Side-chain replacements in a minibinder against SAG1509

The target was the UPF0346 protein SAG1509 of Streptococcus agalactiae serotype V. Its site was a largely helical surface, rich in acidic and aromatic residues, with an adjoining loop.

Target sequence: MRKSFYSWLMTQRNPKSNEPVAILADYAFDETTFPKHSSDFETVSRYLEDEASFSFNLTDFDDIWEDYLNH

Starting binder, 92 residues: MRDEIERLLKASEKAWNELRREFYYLLVGNDNLDPADAARAKTTLKAAQSYLNEAHGLLDTDPRGSFRALQEFGRHHQILRGEVAIAARRAR

Computed backbone of the complex, before any changes:
């Protein structure tokens, strides 16, 4: 079974990095409502569309999700 | 004017996110997807998102510039919709 996106994302935390994946990981770590058990793109994408607004670039999320799918 | 542009931005964002997700499903659902079609659509998608972000960023300080960016977003949105349709047809 594929890890949840959140579980994979937590392995990408890096406080020294300004890369979008590290920024998203820090955001998700701090957000208690983040969908932590999902491996479904639409579930996580809709969450970010509603909660993160334009402060996080959703094309960066799309690229991060591709990396998740390949690992 | 600002309030009108904000309403258009919110409606545009909703429609945009639907197409962005549709393109994702095309990418993951089609082993036969032509890489050139995918690259063209990705380029259009990133340009459209950039104009939408620009429109949001200008809304309070330059509403006319925000509207111009939203118009450019709309053009790229329609282009992307066509590119996704063509890529999907070719991937069958």
């Amino acid at each position: 079974m594929r890890k949840s996106f959140y579980s994979w994302l937590m392995t990408q935390r890096n406080p020294k990095s300004n890369e979008p994946v590290a920024i998203l990981a820090d955001y998700a770590f701090d957000e208690t409502t983040f969908p932590k058990h999902s491996s479904d793109f639409e579930t996580v994408s809709r969450y970010l569309e509603d909660e993160a607004s334009f402060s996080f670039n959703l094309t960066d999320f799309d690229d991060i999700w591709e990396d998740y799918l390949n690992h | 004017m600002r309030d009108e542009i904000e309403r258009l931005l919110k409606a545009s964002e909703k429609a945009w996110n639907e197409l962005r997700r549709e393109f994702y499903y095309l990418l993951v659902g089609n082993d036969n997807l032509d890489p050139a079609d995918a690259a063209r659509a990705k380029t259009t998608l990133k340009a459209a998102q950039s104009y939408l972000n620009e429109a949001h960023g200008l809304l309070d300080t330059d509403p006319r510039g925000s509207f111009r960016a939203l118009q450019e977003f709309g053009r790229h949105h329609q282009i992307l919709r066509g590119e996704v349709a063509i890529a999907a047809r070719r991937a069958r």

Nothing was tested experimentally; all structures and binding effects were computed. Each step altered the template, meaning the best design up to that point, and all replacements were in the binder.

The first step was Tyr25His, in helix 1, where tyrosine hydrogen-bonded to target Glu42. It was predicted to impair binding. Histidine kept that bond and also packed against the glutamate, so the contacts did not explain the loss.

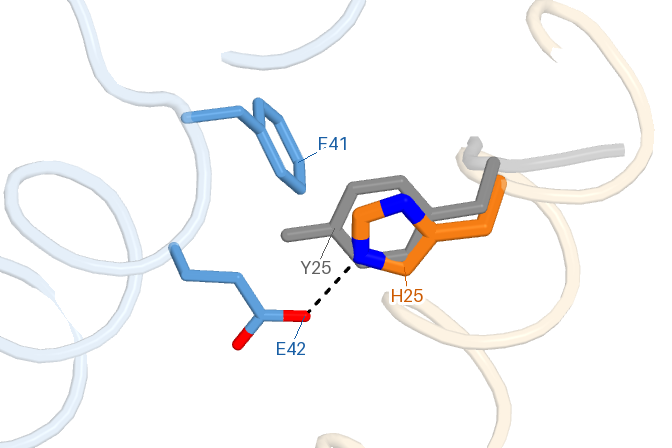
Tyr25His, with the old side chain gray, the new one orange, and target Phe41 and Glu42 blue. Only one of the repeated predictions is pictured each time, with dashes for its possible hydrogen bonds; the text counts only contacts that most of the models share.

Gln49Glu changed a helix 2 residue that rested on target Thr59. The predicted gain was large, and this variant became the template. Glutamate touched target Asn57 and Thr59, hydrogen-bonding to the Thr59 side chain and the backbone of Leu58 and Thr59. Binder Trp16 also settled against target Leu58 and Thr59, and binder Lys42 paired with target Asp63. A carboxylate suits backbone amides, but the benefit may have come from this broader adjustment in fit.

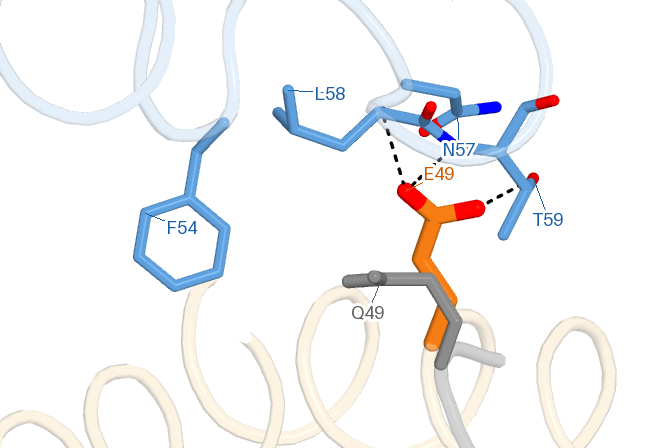
Gln49Glu beside target Asn57, Leu58 and Thr59.

Tyr24Phe and Leu27Lys came together in helix 1. Tyrosine had packed against target Phe41 and Trp65, hydrogen-bonding to the latter, while leucine had no lasting contact. The pair was predicted to improve binding slightly and was carried forward. Phenylalanine lay against target Phe41, Asp62, Trp65 and Glu66, and the new lysine took over a salt bridge to target Glu66 from binder Lys42. Binder Val28 also reached target Leu69. Either packing or charge pairing could have helped.

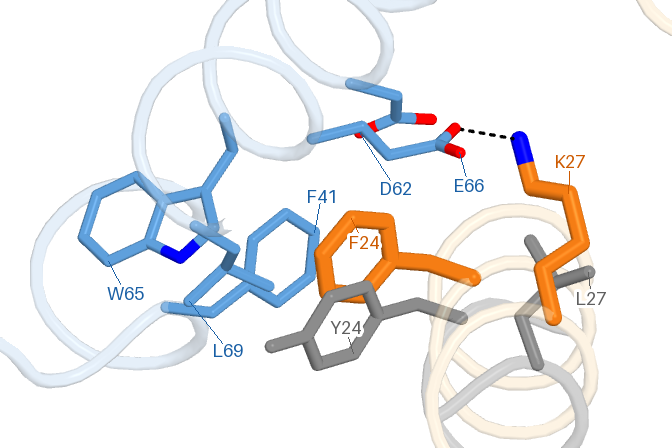
Tyr24Phe and Leu27Lys with target Phe41, Asp62, Trp65, Glu66 and Leu69.

The next step combined Arg21Leu and Glu49His. Arginine, in helix 1, touched target Phe41 and paired with target Glu49, close to the like charge of target Arg46; the binder's glutamate held target residues 57 to 59. A large predicted loss followed. Leucine met only target Glu42, and histidine only target Asn57. Lost polar contacts or a poorly fitting histidine ring may have been responsible, though neither replacement was isolated.

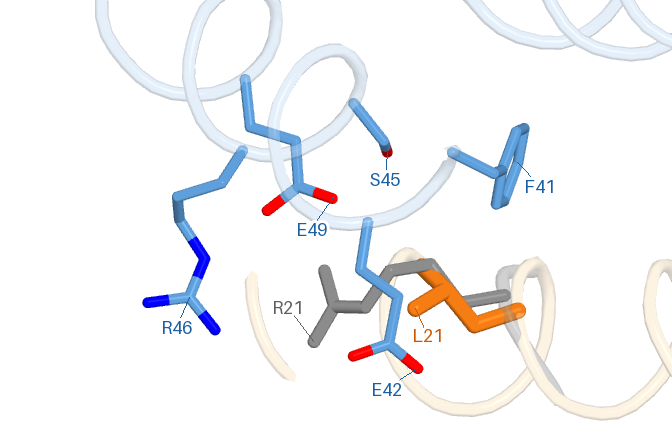
Arg21Leu with target Phe41, Glu42, Arg46 and Glu49.

Arg21Ile replaced the same salt-bridging arginine by itself. Predicted binding stayed about level, and the template was retained. Isoleucine packed against target Phe41 and Glu42, and relief of repulsion from target Arg46 perhaps offset the missing bridge.

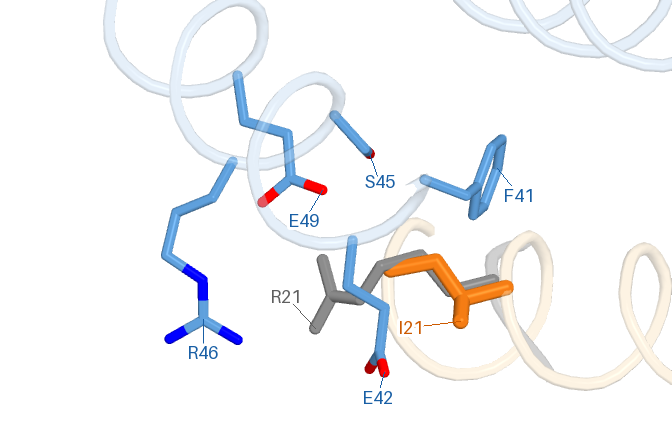
Arg21Ile with target Phe41, Glu42, Arg46 and Glu49.

Glu49Ser shortened the binder residue that hydrogen-bonded to target Leu58 and Thr59. It made little predicted difference and was not kept. Serine had no stable target contact, suggesting that the glutamate's bonds were dispensable in this template and did not fully explain its earlier advantage over glutamine.

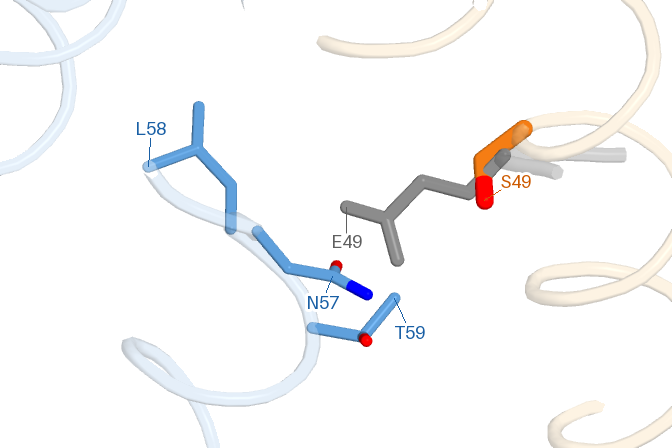
Glu49Ser near target Asn57, Leu58 and Thr59.

Leu45Asn and His56Met altered helix 2 residues lying against target Thr59 and Phe54, respectively. The prediction was essentially unchanged, so the template stood. Asparagine still touched the threonine, while methionine left the phenylalanine. New bonds from binder Lys46 to target Thr59 and Asp60 may have compensated.

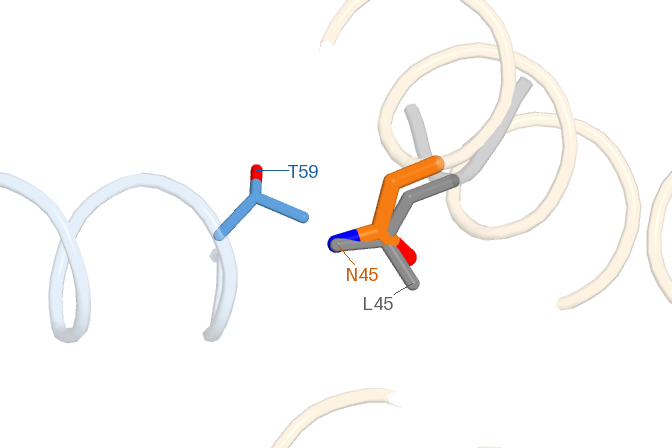
Leu45Asn beside target Thr59.

Tyr25Asn removed a ring that by now touched target Phe41 as well as bonding to Glu42. It was predicted to be neutral and was set aside. Asparagine only grazed target Phe41, while binder Arg21 gained a salt bridge to target Glu42. That bridge had also appeared with histidine, leaving the different outcomes unexplained.

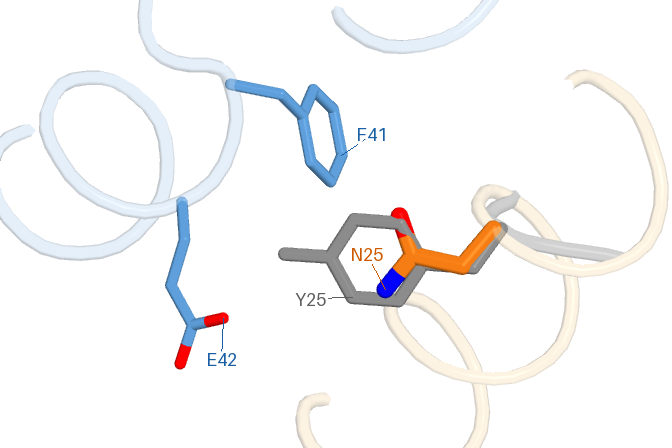
Tyr25Asn with target Phe41 and Glu42.

Phe24Trp enlarged the ring seated among target Phe41, Asp62, Trp65 and Glu66. The result was a predicted loss. Tryptophan traded target Glu66 for Leu69 and hydrogen-bonded to the Asp62 backbone, while binder Leu9 came away from target Phe54. The extra bulk may have shifted helix 1 unfavorably.

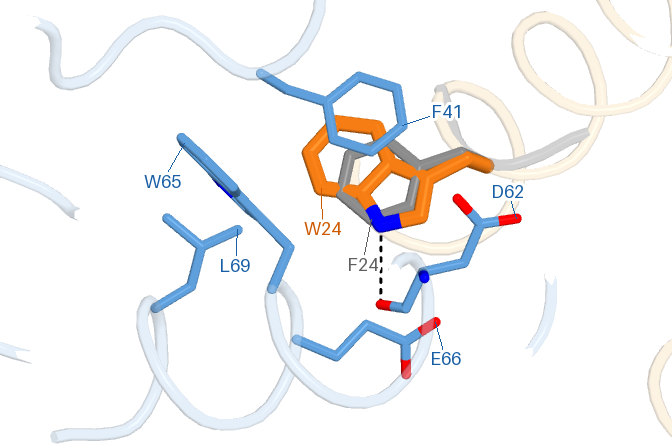
Phe24Trp among target Phe41, Asp62, Trp65, Glu66 and Leu69.

Phe24Ile and Tyr25His replaced that same phenylalanine and the neighboring tyrosine, which contacted target Phe41 and Glu42. Neither gain nor loss was predicted, and the template remained. Isoleucine touched only target Phe41 and Asp62, and histidine kept the bond to target Glu42. The contacts did not reveal why histidine was tolerated here.

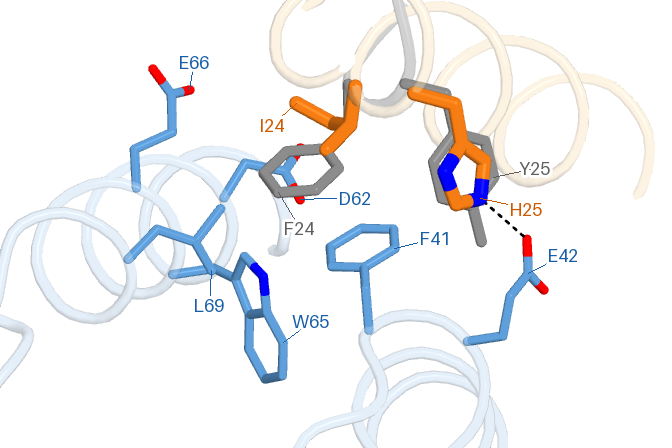
Phe24Ile and Tyr25His with target Phe41, Glu42, Asp62 and Trp65.

Glu13Leu changed a helix 1 residue that hydrogen-bonded to target Ser53 and leaned on Phe54. It was predicted to improve binding slightly and entered the template. Leucine gave up the bond but kept the packing, probably offering the aromatic ring a more suitable, nonpolar partner.

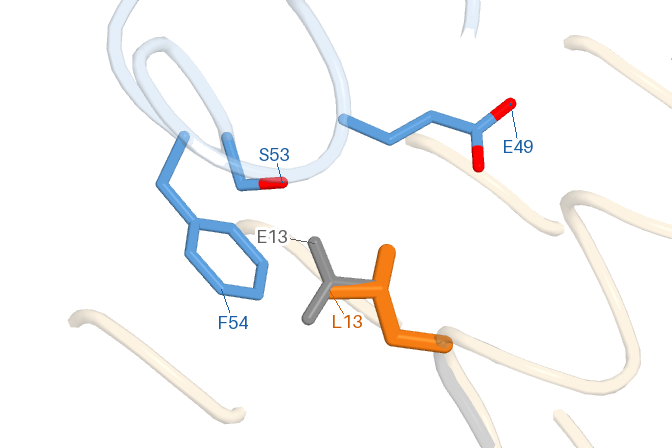
Glu13Leu near target Glu49, Ser53 and Phe54.

Lys42Tyr and Lys46His replaced helix 2 lysines, the first paired with target Asp63 and the second resting on target Thr59. Predicted binding hardly moved, and neither was adopted. Tyrosine packed against and hydrogen-bonded to the aspartate, plausibly standing in for the salt bridge, while histidine only brushed the threonine.

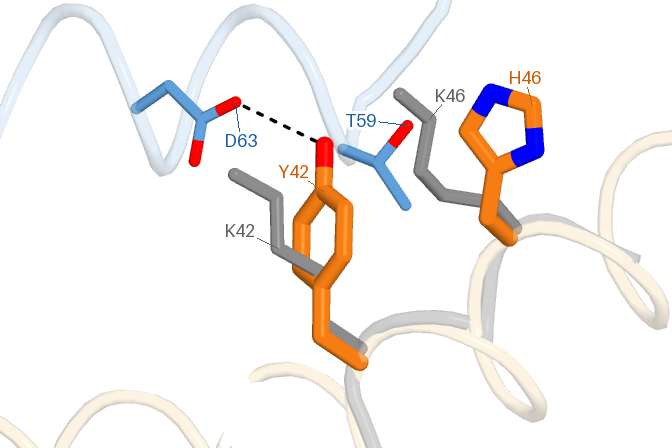
Lys42Tyr and Lys46His with target Thr59 and Asp63.

Arg20Leu removed a helix 1 side chain that formed salt bridges with target Glu49 and Asp62, hydrogen-bonded to Ser45 and lay against Leu58. This step was predicted to impair binding. Leucine retained only packing against target Asp62, presumably because a short, uncharged side chain could not link the acidic groups.

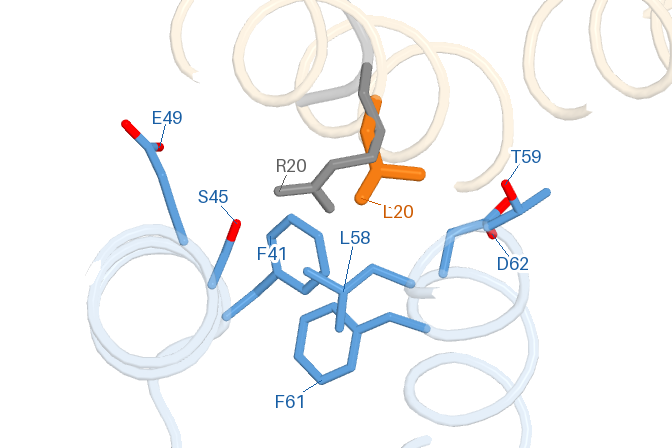
Arg20Leu among target Ser45, Glu49, Leu58 and Asp62.

His56Arg exchanged the histidine that touched target Phe54. No appreciable change was predicted, and the template was kept. Arginine found no steady partner, and binder Leu9 and Leu13 also lost contact with that ring, suggesting that packing there contributed only modestly.

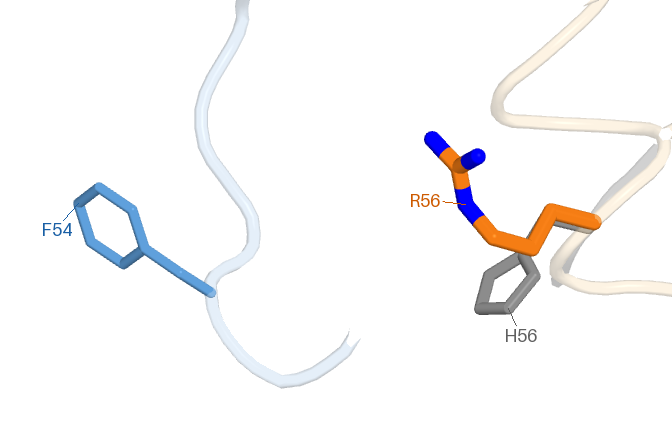
His56Arg near target Phe54.

Lys14Arg and Trp16Phe were made together in helix 1, where lysine had no persistent contact and tryptophan covered target Leu58 and Thr59. The pair was neutral in the prediction and was not carried forward. Arginine remained unengaged and phenylalanine scarcely reached target Thr59, so the larger ring appeared nonessential.

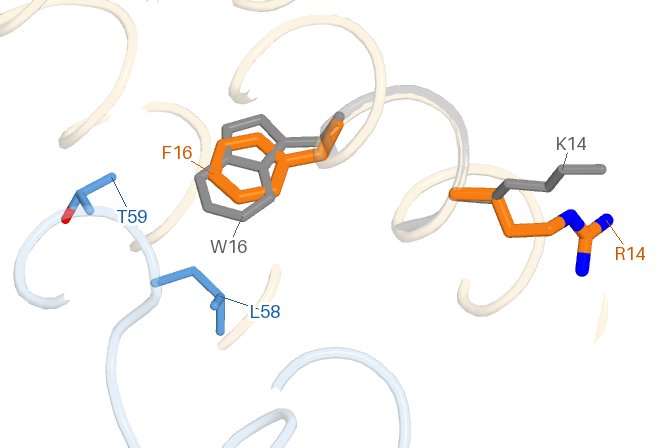
Trp16Phe and Lys14Arg with target Leu58 and Thr59.

Gly82Gln added a side chain in helix 3, where glycine made no regular target contact. Predicted binding was much the same, and glycine stayed. Glutamine did not engage the target either, probably because it lay outside the interface.

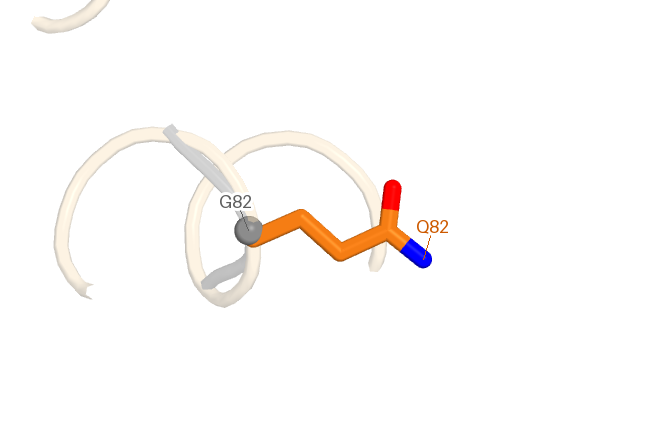
Gly82Gln, with no target residue close enough to be drawn.

The best design overall carried Glu13Leu, Tyr24Phe, Leu27Lys and Gln49Glu. It showed a large predicted gain over the start, with a confidently modelled interface.

Final sequence: MRDEIERLLKASLKAWNELRREFFYLKVGNDNLDPADAARAKTTLKAAESYLNEAHGLLDTDPRGSFRALQEFGRHHQILRGEVAIAARRAR

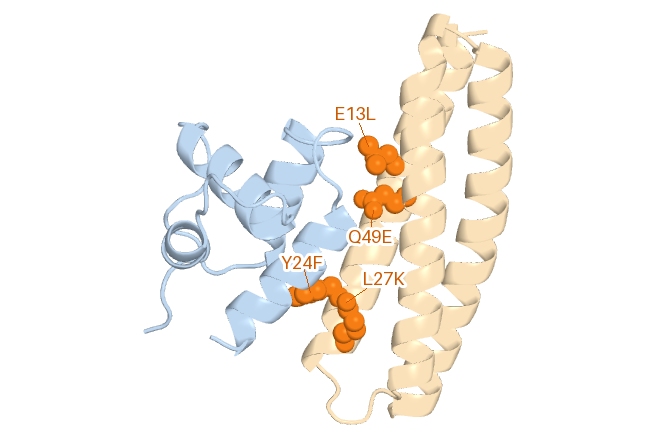
The final complex, with the target pale blue, the binder pale orange and side chains that differ from the start as orange spheres.

The predictions favored a binder that met this target with helices 1 and 2. They supported arginine at binder position 20, between target Glu49 and Asp62, and a medium-sized hydrophobic residue at 24, against target Phe41. At binder position 49, glutamate beside target Leu58 and Thr59 was much preferred to glutamine, although serine later did about as well. Smaller predicted gains came from leucine at 13, against target Phe54, and from phenylalanine at 24 combined with lysine at 27, near target Glu66. Binder positions 14, 16, 21, 42, 45, 46, 56 and 82 each tolerated an alternative. The choices to avoid were leucine at 20, tryptophan at 24, leucine at 21 together with histidine at 49, and, at least in the starting design, histidine at 25.